# Editing a nanobody against a Candida glabrata protein

Target, a protein sequence encoded on chromosome M of Candida glabrata (Nakaseomyces) strain CBS138: MLSSKLQELLPGSVGVMTFDSNNNLVLADGVAKDKVNDIPELSEVQCNAEGVAVLENGDYIVHVCKKDGNTLVVYTGK

Starting nanobody: QVQLQESGGGLVQPGGSLRLSCAASGSSLDGYIVGWYRQDPGKGRELVALINSDGSTDYAGSVKGRFTISRDNAKNTVYLEMSSLKPEDTAVYYCNALNFDEDAGFDIFWGQGTQVTVSS

The two are predicted to dock like this:
């Protein structure tokens, strides 16, 4: 269940996941609960100079944000 | 900018109770999602309990009914009240604070951990 703050900041998201630089899962909510096994691949995603990448994964657009070794992953519908 | 310090761990008999504290300094925990995680040696960290910025909570199934997470804004502290403790609750317990900011950022902070041992 997404918190009300997450819903305000990430409108249109259907899943969210965050993990640290050692791949420790911090939060998985929505469709991301079924995707925690993707963490090793997501940790290796190359982001642009702003620390952002956009990918496709099945029925979802996957937004990857990296900051200070930590990773935020947001899933939205196509 | 948040530093977290856990305390309250220790040795306790099965069926016993402990209260863990996660005291924050440097900044207020207001607006943070705060959680307790636990870890056995050689394993990954498992979410135990989470308290959202709006005060709503979530628990791992293995601890529902026995553990309660709460927040005291005046003390800038989050608590984990543990009762009916079992040997399988033995672990290092870590506090984590997560914040999302509106400039497309986020911050994650971990505490140092406190050991809980449930043994006769």
């Amino acid at each position: 269940m997404l918190s009300s703050k997450l819903q305000e900041l990430l409108p249109g998201s259907v899943g969210v996941m965050t993990f640290d630089s050692n791949n420790n899962l911090v939060l998985a909510d929505g469709v991301a609960k079924d995707k925690v096994n993707d963490i090793p691949e997501l940790s290796e995603v190359q982001c642009n100079a702003e620390g952002v990448a956009v990918l496709e994964n099945g029925d979802y657009i996957v937004h990857v944000c990296k900051k200070d070794g930590n990773t935020l992953v947001v899933y939205t519908g196509k | 900018q948040v530093q977290l310090q856990e305390s309250g761990g220790g040795l306790v008999q099965p069926g016993g109770s402990l209260r863990l504290s996660c005291a924050a300094s440097g900044s207020s925990l207001d607006g943070y999602i705060v959680g307790w995680y636990r870890q056995d040696p050689g394993k990954g960290r498992e979410l135990v309990a989470l308290i959202n910025s709006d005060g709503s909570t979530d628990y791992a199934g293995s601890v529902k009914g026995r553990f309660t997470i709460s927040r005291d804004n005046a003390k800038n502290t989050v608590y984990l009240e543990m009762s009916s403790l079992k040997p399988e609750d033995t672990a290092v317990y870590y506090c984590n604070a997560l914040n999302f900011d509106e400039d497309a950022g986020f911050d994650i902070f971990w505490g140092q951990g406190t050991q809980v041992t449930v043994s006769s």

All structures and outcomes here were computed, and none was measured. Numbering runs sequentially along each chain, not by an antibody scheme.

The site combined a target helix with neighbouring strands and loops. From the binder's CDR3, F100 lay against target L6, L9, T18 and L72, while F106 occupied a patch formed by target C65, K67, N70, T71 and L72. Binder Y37, N96, L98 and I108 gathered around target V26, and CDR1 and CDR2 reached the helix at K5 and S4.

## G105M+F106Y

Binder G105 had no lasting target contact, while F106 filled its strand patch and made a backbone hydrogen bond to target K67. The predicted effect was strongly negative, leaving the starting design as the reference. The mutant could not be placed reliably. The loop may have needed glycine's flexibility, or the patch may have disfavored a hydroxyl.

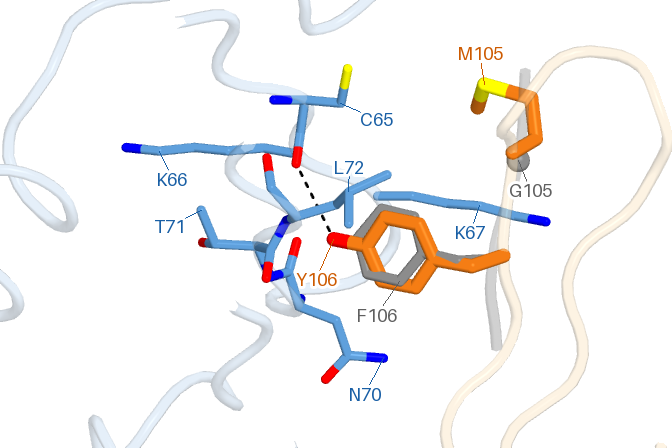
G105M+F106Y near target C65, K67 and L72, with old side chains gray, new ones orange and target residues blue. Dashes in these pictures mark polar contacts in a single prediction; the discussion ignores those that don't recur across predictions.

## D54L+F106Y

The tyrosine at the strand patch was paired with leucine in place of binder D54, which had hydrogen-bonded to target S4. The modelled interface deteriorated sharply, and no dependable pose emerged. Suspicion fell on the shared F106Y, although leucine's side chain also could not supply the hydrogen bond.

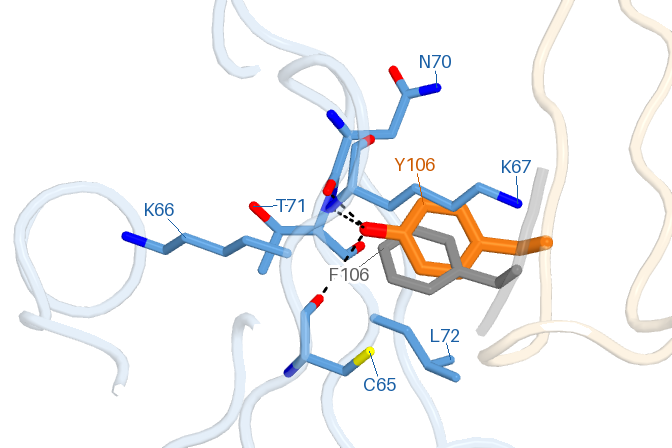
F106Y beside target C65, K67, N70 and L72.

## G31D+D54N+F106M+D107E

Binder G31 and D54 had hydrogen-bonded to target K5 and S4, F106 had covered the strand patch, and D107 had formed a salt bridge with target K67. The set was predicted to be very harmful, and its placement was uncertain. Flexible methionine may have been a poor substitute for a flat ring, but no edit was isolated.

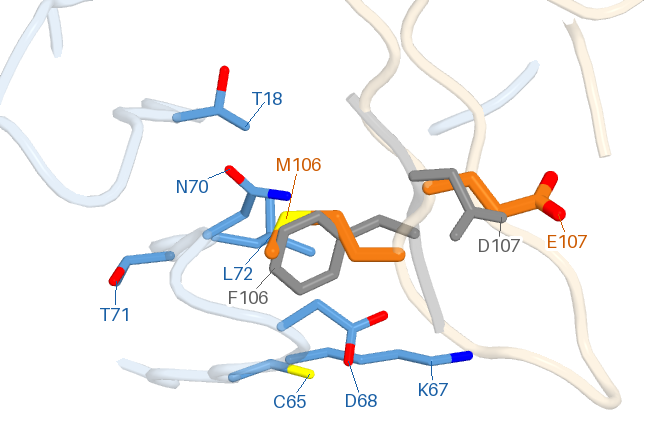
F106M+D107E with target C65, K67, D68 and L72.

## N52R+D54K+D101E+I108R

Binder N52 and D101 had grazed target S3 and K67, D54 had bonded to S4, and I108 had rested on V26 and N70. The predicted effect was negative and large. No trustworthy contacts could be read, though bringing a charged arginine against hydrophobic target V26 was one plausible cost.

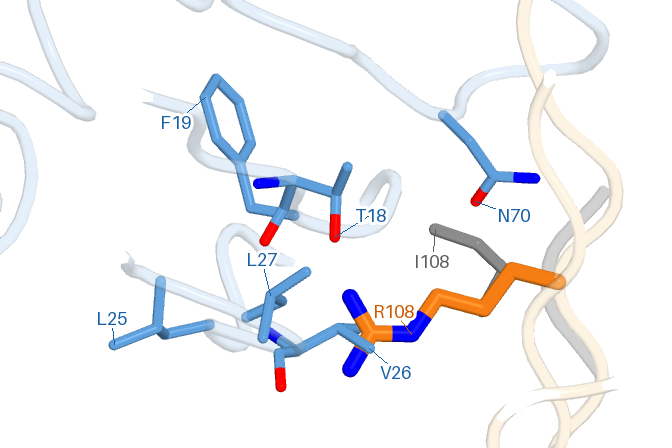
I108R laid onto the reference pose, near target T18, V26 and N70.

## D54W+F100D+E102D+I108L

These edits replaced binder F100 among the target leucines, along with D54 at target S4, E102 at the edge of L9, and I108 on V26 and N70. The modelled interface deteriorated severely, leaving no convincing arrangement. Aspartate among leucines would probably shed its water without gaining a charged partner.

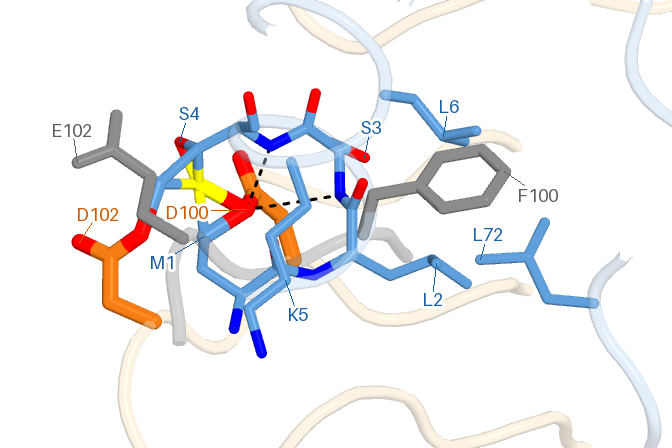
F100D+E102D with target K5, L6 and L72.

## G31E+L98W+N99D+E102I

Binder L98 had sat against target V26 and L27, the G31 backbone had bonded to K5, and N99 and E102 had brushed K5 and L9. The combination was predicted to be harmful. Its pose was unresolved, so crowding by the much larger tryptophan remained only a possible explanation.

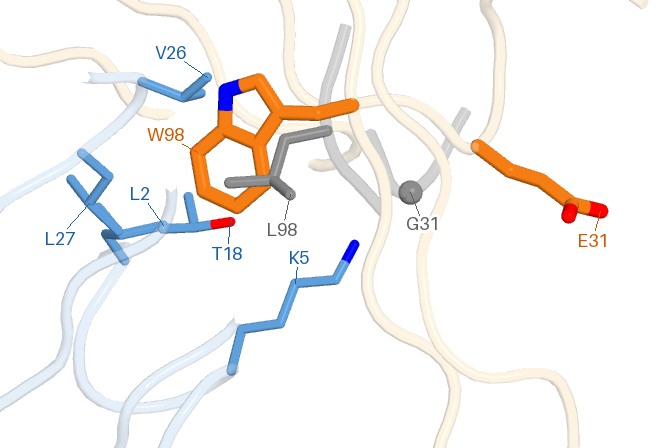
G31E+L98W near target K5, V26 and L27.

## I33L+E102M

Binder I33 had made no consistent contact, and E102 had only skimmed target L9. The predicted effect was negative. The new L33 reached target L2 and M102 stayed marginal, while binder N96 and L98 both lost their packing against target V26. That central loss may have outweighed the peripheral gain.

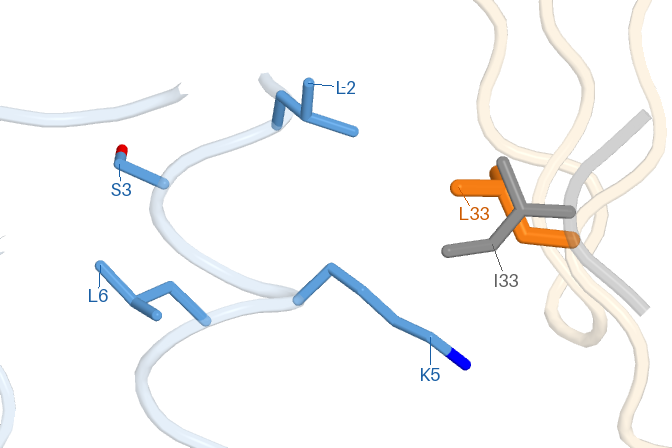
I33L beside target L2, S3, K5 and L6.

## G31Q+N52Y+D107W+I108F

In the reference, binder G31 bonded to target K5, N52 grazed S3, D107 paired with K67, and I108 lay on V26 and N70. The modelled interface deteriorated, with no reliable placement. Tryptophan could not preserve the salt bridge, and adjacent new rings may have crowded CDR3.

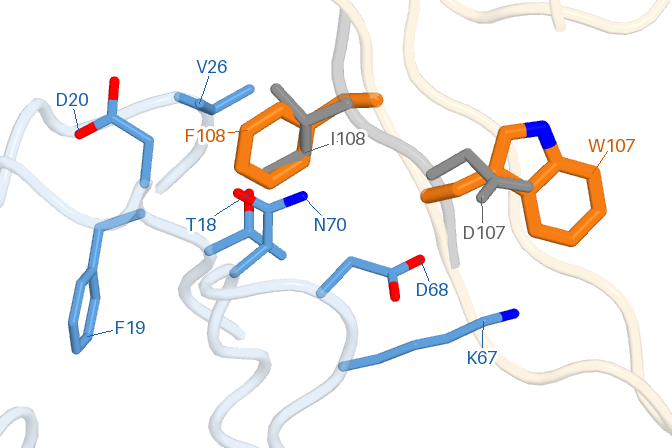
D107W+I108F with target V26, K67, D68 and N70.

## D54N+N96T+F100I+F106D

Both CDR3 phenylalanines, one among the target leucines and one in the strand patch, were replaced along with binder D54 at target S4 and N96 at V26. This was predicted to be highly harmful, and the mutant found no credible pose. Putting a carboxylate beside target C65 and L72 was a likely contributor.

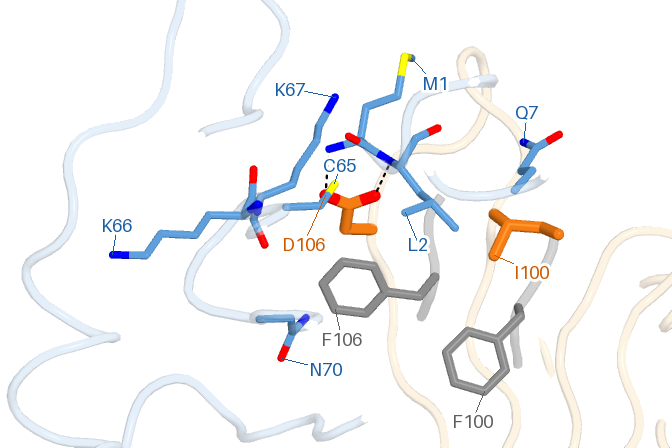
F100I+F106D with target L2, C65, K67 and N70.

## G31L+N52Y

Binder G31 had made a backbone hydrogen bond to target K5, and N52 had lightly touched S3. The pair was predicted to be harmless but no improvement, so the reference stayed. Y52 settled against target K5 and L6, whereas L31 had no stable contact and binder F100 lost target L6. Gains and losses apparently cancelled.

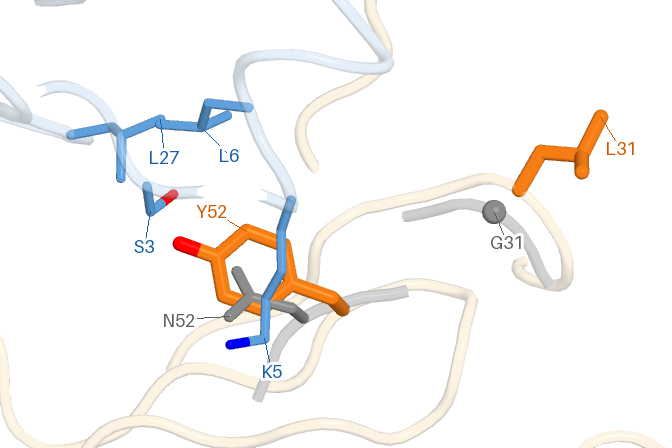
G31L+N52Y near target S3, K5 and L6.

## G31S+L50R+D54G+F106I

Binder G31 and D54 had bonded to the target helix, L50 had just reached target L27, and F106 had filled the strand patch. A large negative effect was predicted, without a dependable pose. Branched isoleucine may have fitted the patch poorly, and arginine may have been unwelcome beside a target leucine.

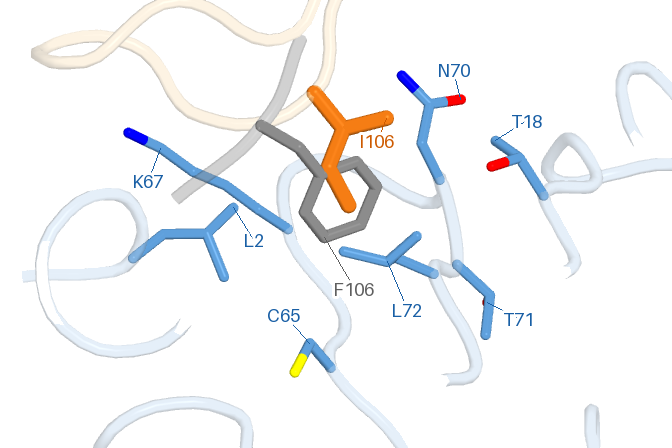
F106I with target T18, C65, K67 and L72.

## D54N+G105V+F106H+I108T

Binder F106 and I108 had lain on the target strands, sharing N70, while D54 had bonded to target S4 and G105 had no regular partner. The modelled interface deteriorated greatly, and the docking became uncertain. Histidine and threonine made two hydrophobic positions more polar, which may have undermined their packing.

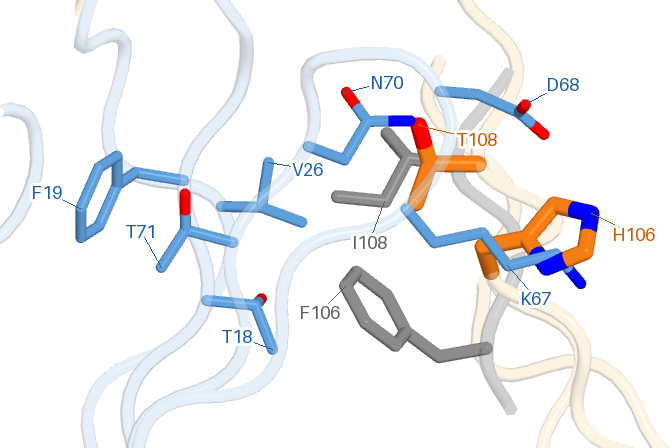
F106H+I108T laid onto the reference pose, near target V26, K67 and N70.

## G31D+S53W+F106L+D107Q

Binder G31 had bonded to target K5 and S53 had brushed it, while F106 and D107 had both engaged target K67. The edits were predicted to be strongly harmful, and no clear binding mode remained. Leucine kept the hydrophobic character, so the lost ring shape, lost charge or bulky tryptophan could each have mattered.

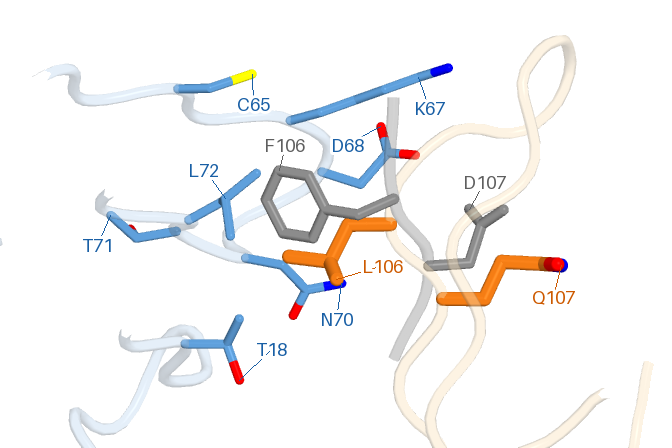
F106L+D107Q beside target C65, K67, D68 and L72.

## F100I+D103G

Binder F100 had contacted target L6, L9, T18 and L72, whereas D103 had no persistent partner. The modelled interface improved greatly, and this mutant became the reference.

I100 now lay against target L10, G103 grazed L9, and binder F106 added contact with target K66. The contacts alone did not explain so large a gain. A smaller hydrophobic residue and a flexible, uncharged glycine may have let the loop seat better. F100I had also appeared in the unfavorable mutant containing F106D, so its value could not be separated from its companions.

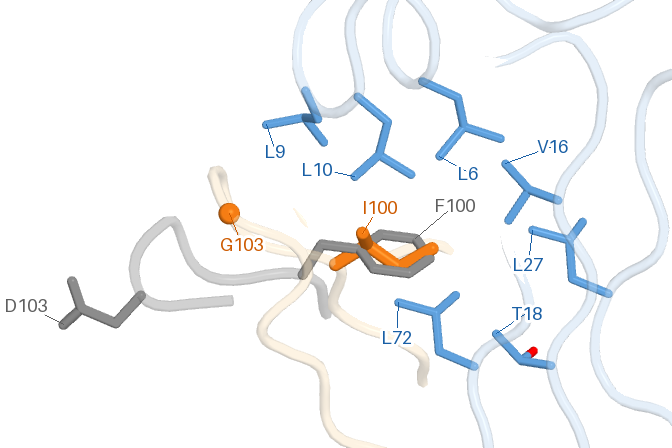
F100I+D103G among target L6, L9, L10, T18 and L72.

## D101E+E102L+A104F+I108M

In the new reference, binder D101 brushed target L9 and E102 rested on it. A104 only just reached target L10, C65 and L72, and I108 lay on V26 and N70. The predicted effect was positive, and all four edits were carried forward.

L102 contacted target L9 and P11, F104 covered H63, C65 and V74, and M108 added D20 to that position's earlier partners. E101 stayed marginal. Binder R45 gained a backbone hydrogen bond to target N24, although L98 lost target V26 and F106 lost K66. Fuller coverage of nonpolar surface probably outweighed those losses.

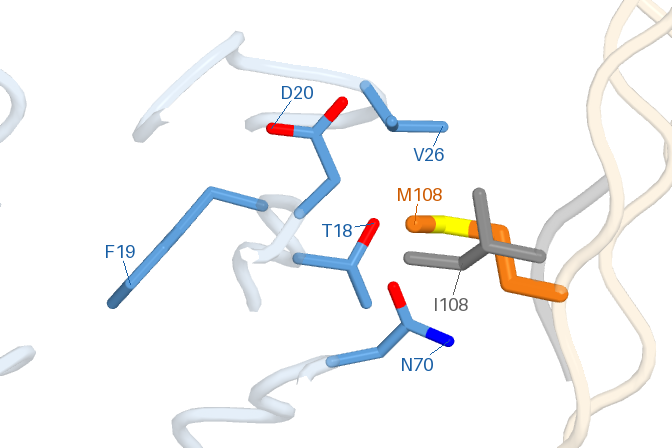
I108M beside target D20, V26 and N70.

## S53G+F106Y

Binder S53 had skimmed target K5, and F106 still occupied the strand patch. The pair was predicted to be very harmful and was not kept.

G53 had no stable contact. Y106 retained the packing and added hydrogen bonds to the backbone of target C65, K67 and N70, so the contacts did not explain the outcome. Burying the hydroxyl may have cost more than those bonds returned, consistent with the earlier F106Y mutants, though glycine could also have loosened CDR2.

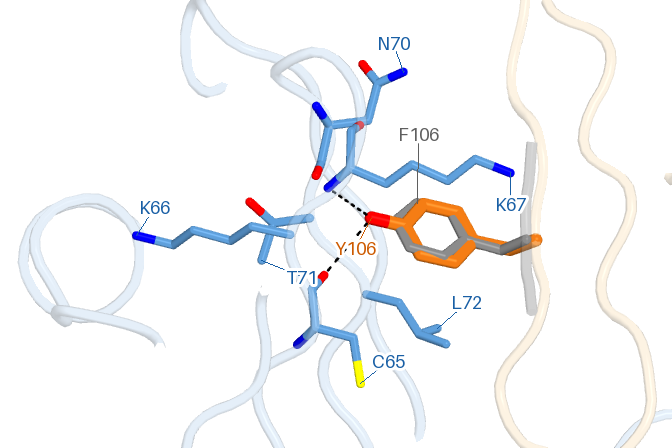
F106Y with target C65, K67, N70, T71 and L72.

## S53E+D54E+D58E+N99R

Binder S53 had lightly touched target K5, while D54, D58 and N99 had no sustained contacts in this reference. The set was predicted to be helpful and was adopted.

E53 and E54 hydrogen-bonded to target S3 and S4, and E58 formed a salt bridge with target K33. R99 found no regular partner, and binder I100 gained target L6. Glutamate's extra length plausibly brought the polar partners within reach, although no single edit could be credited.

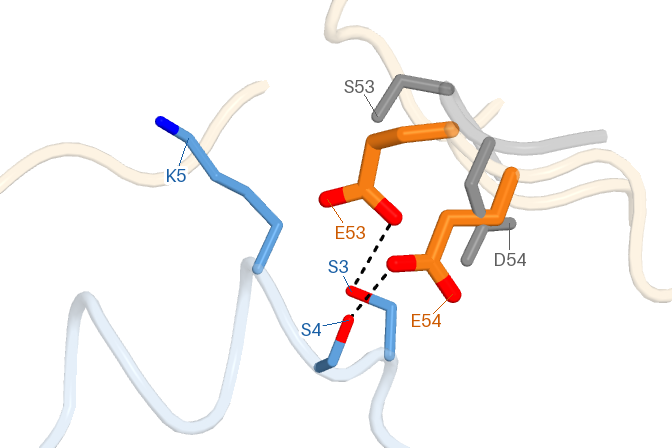
S53E+D54E near target S3, S4 and K5.

## The final design

The best design carried S53E+D54E+D58E+N99R+F100I+D101E+E102L+D103G+A104F+I108M. Its modelled interface was confidently placed and had improved greatly over the start.

Final sequence: QVQLQESGGGLVQPGGSLRLSCAASGSSLDGYIVGWYRQDPGKGRELVALINEEGSTEYAGSVKGRFTISRDNAKNTVYLEMSSLKPEDTAVYYCNALRIELGFGFDMFWGQGTQVTVSS

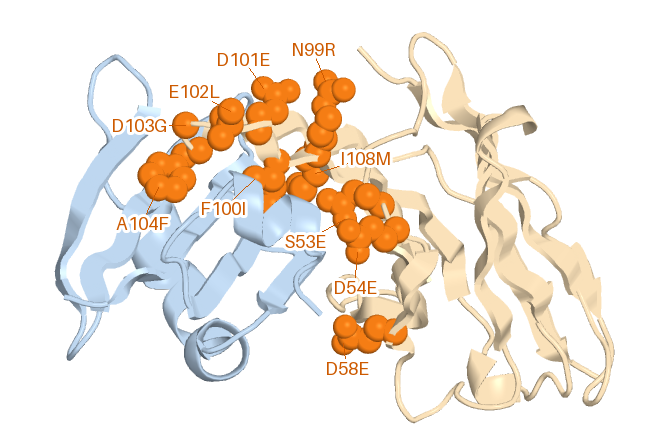
The whole final complex, with the target pale blue, the binder pale orange and side chains that differ from the start as orange spheres.

## What this target wants from a binder

The predictions favored a largely hydrophobic CDR3 spread across the target's helix and strands. Phenylalanine at binder 106 suited the patch around target C65, K67 and L72. Every mutant replacing it, whether with Y, M, D, I, H or L, fared far worse, although each also carried other edits. The preferred loop placed an aromatic residue at 104 against target H63, C65 and V74, aliphatic residues at 100 and 102 against target L6, L9 and L10, and glycine at 103.

Around target V26 and L27, the favored design retained binder Y37, N96, L98 and W110, with a nonpolar side chain at 108. Acidic residues suited the polar rim, where binder D107 met target K67 and glutamates at 53, 54 and 58 met target S3, S4 and K33.

The predictions disfavored combinations that put charge at binder 100, 106 or 108, removed the charge at 107, or introduced tryptophan at 98. Extra hydrogen bonds alone did not ensure a better modelled interface. Because edits always came in groups, each of these positional preferences remained an inference.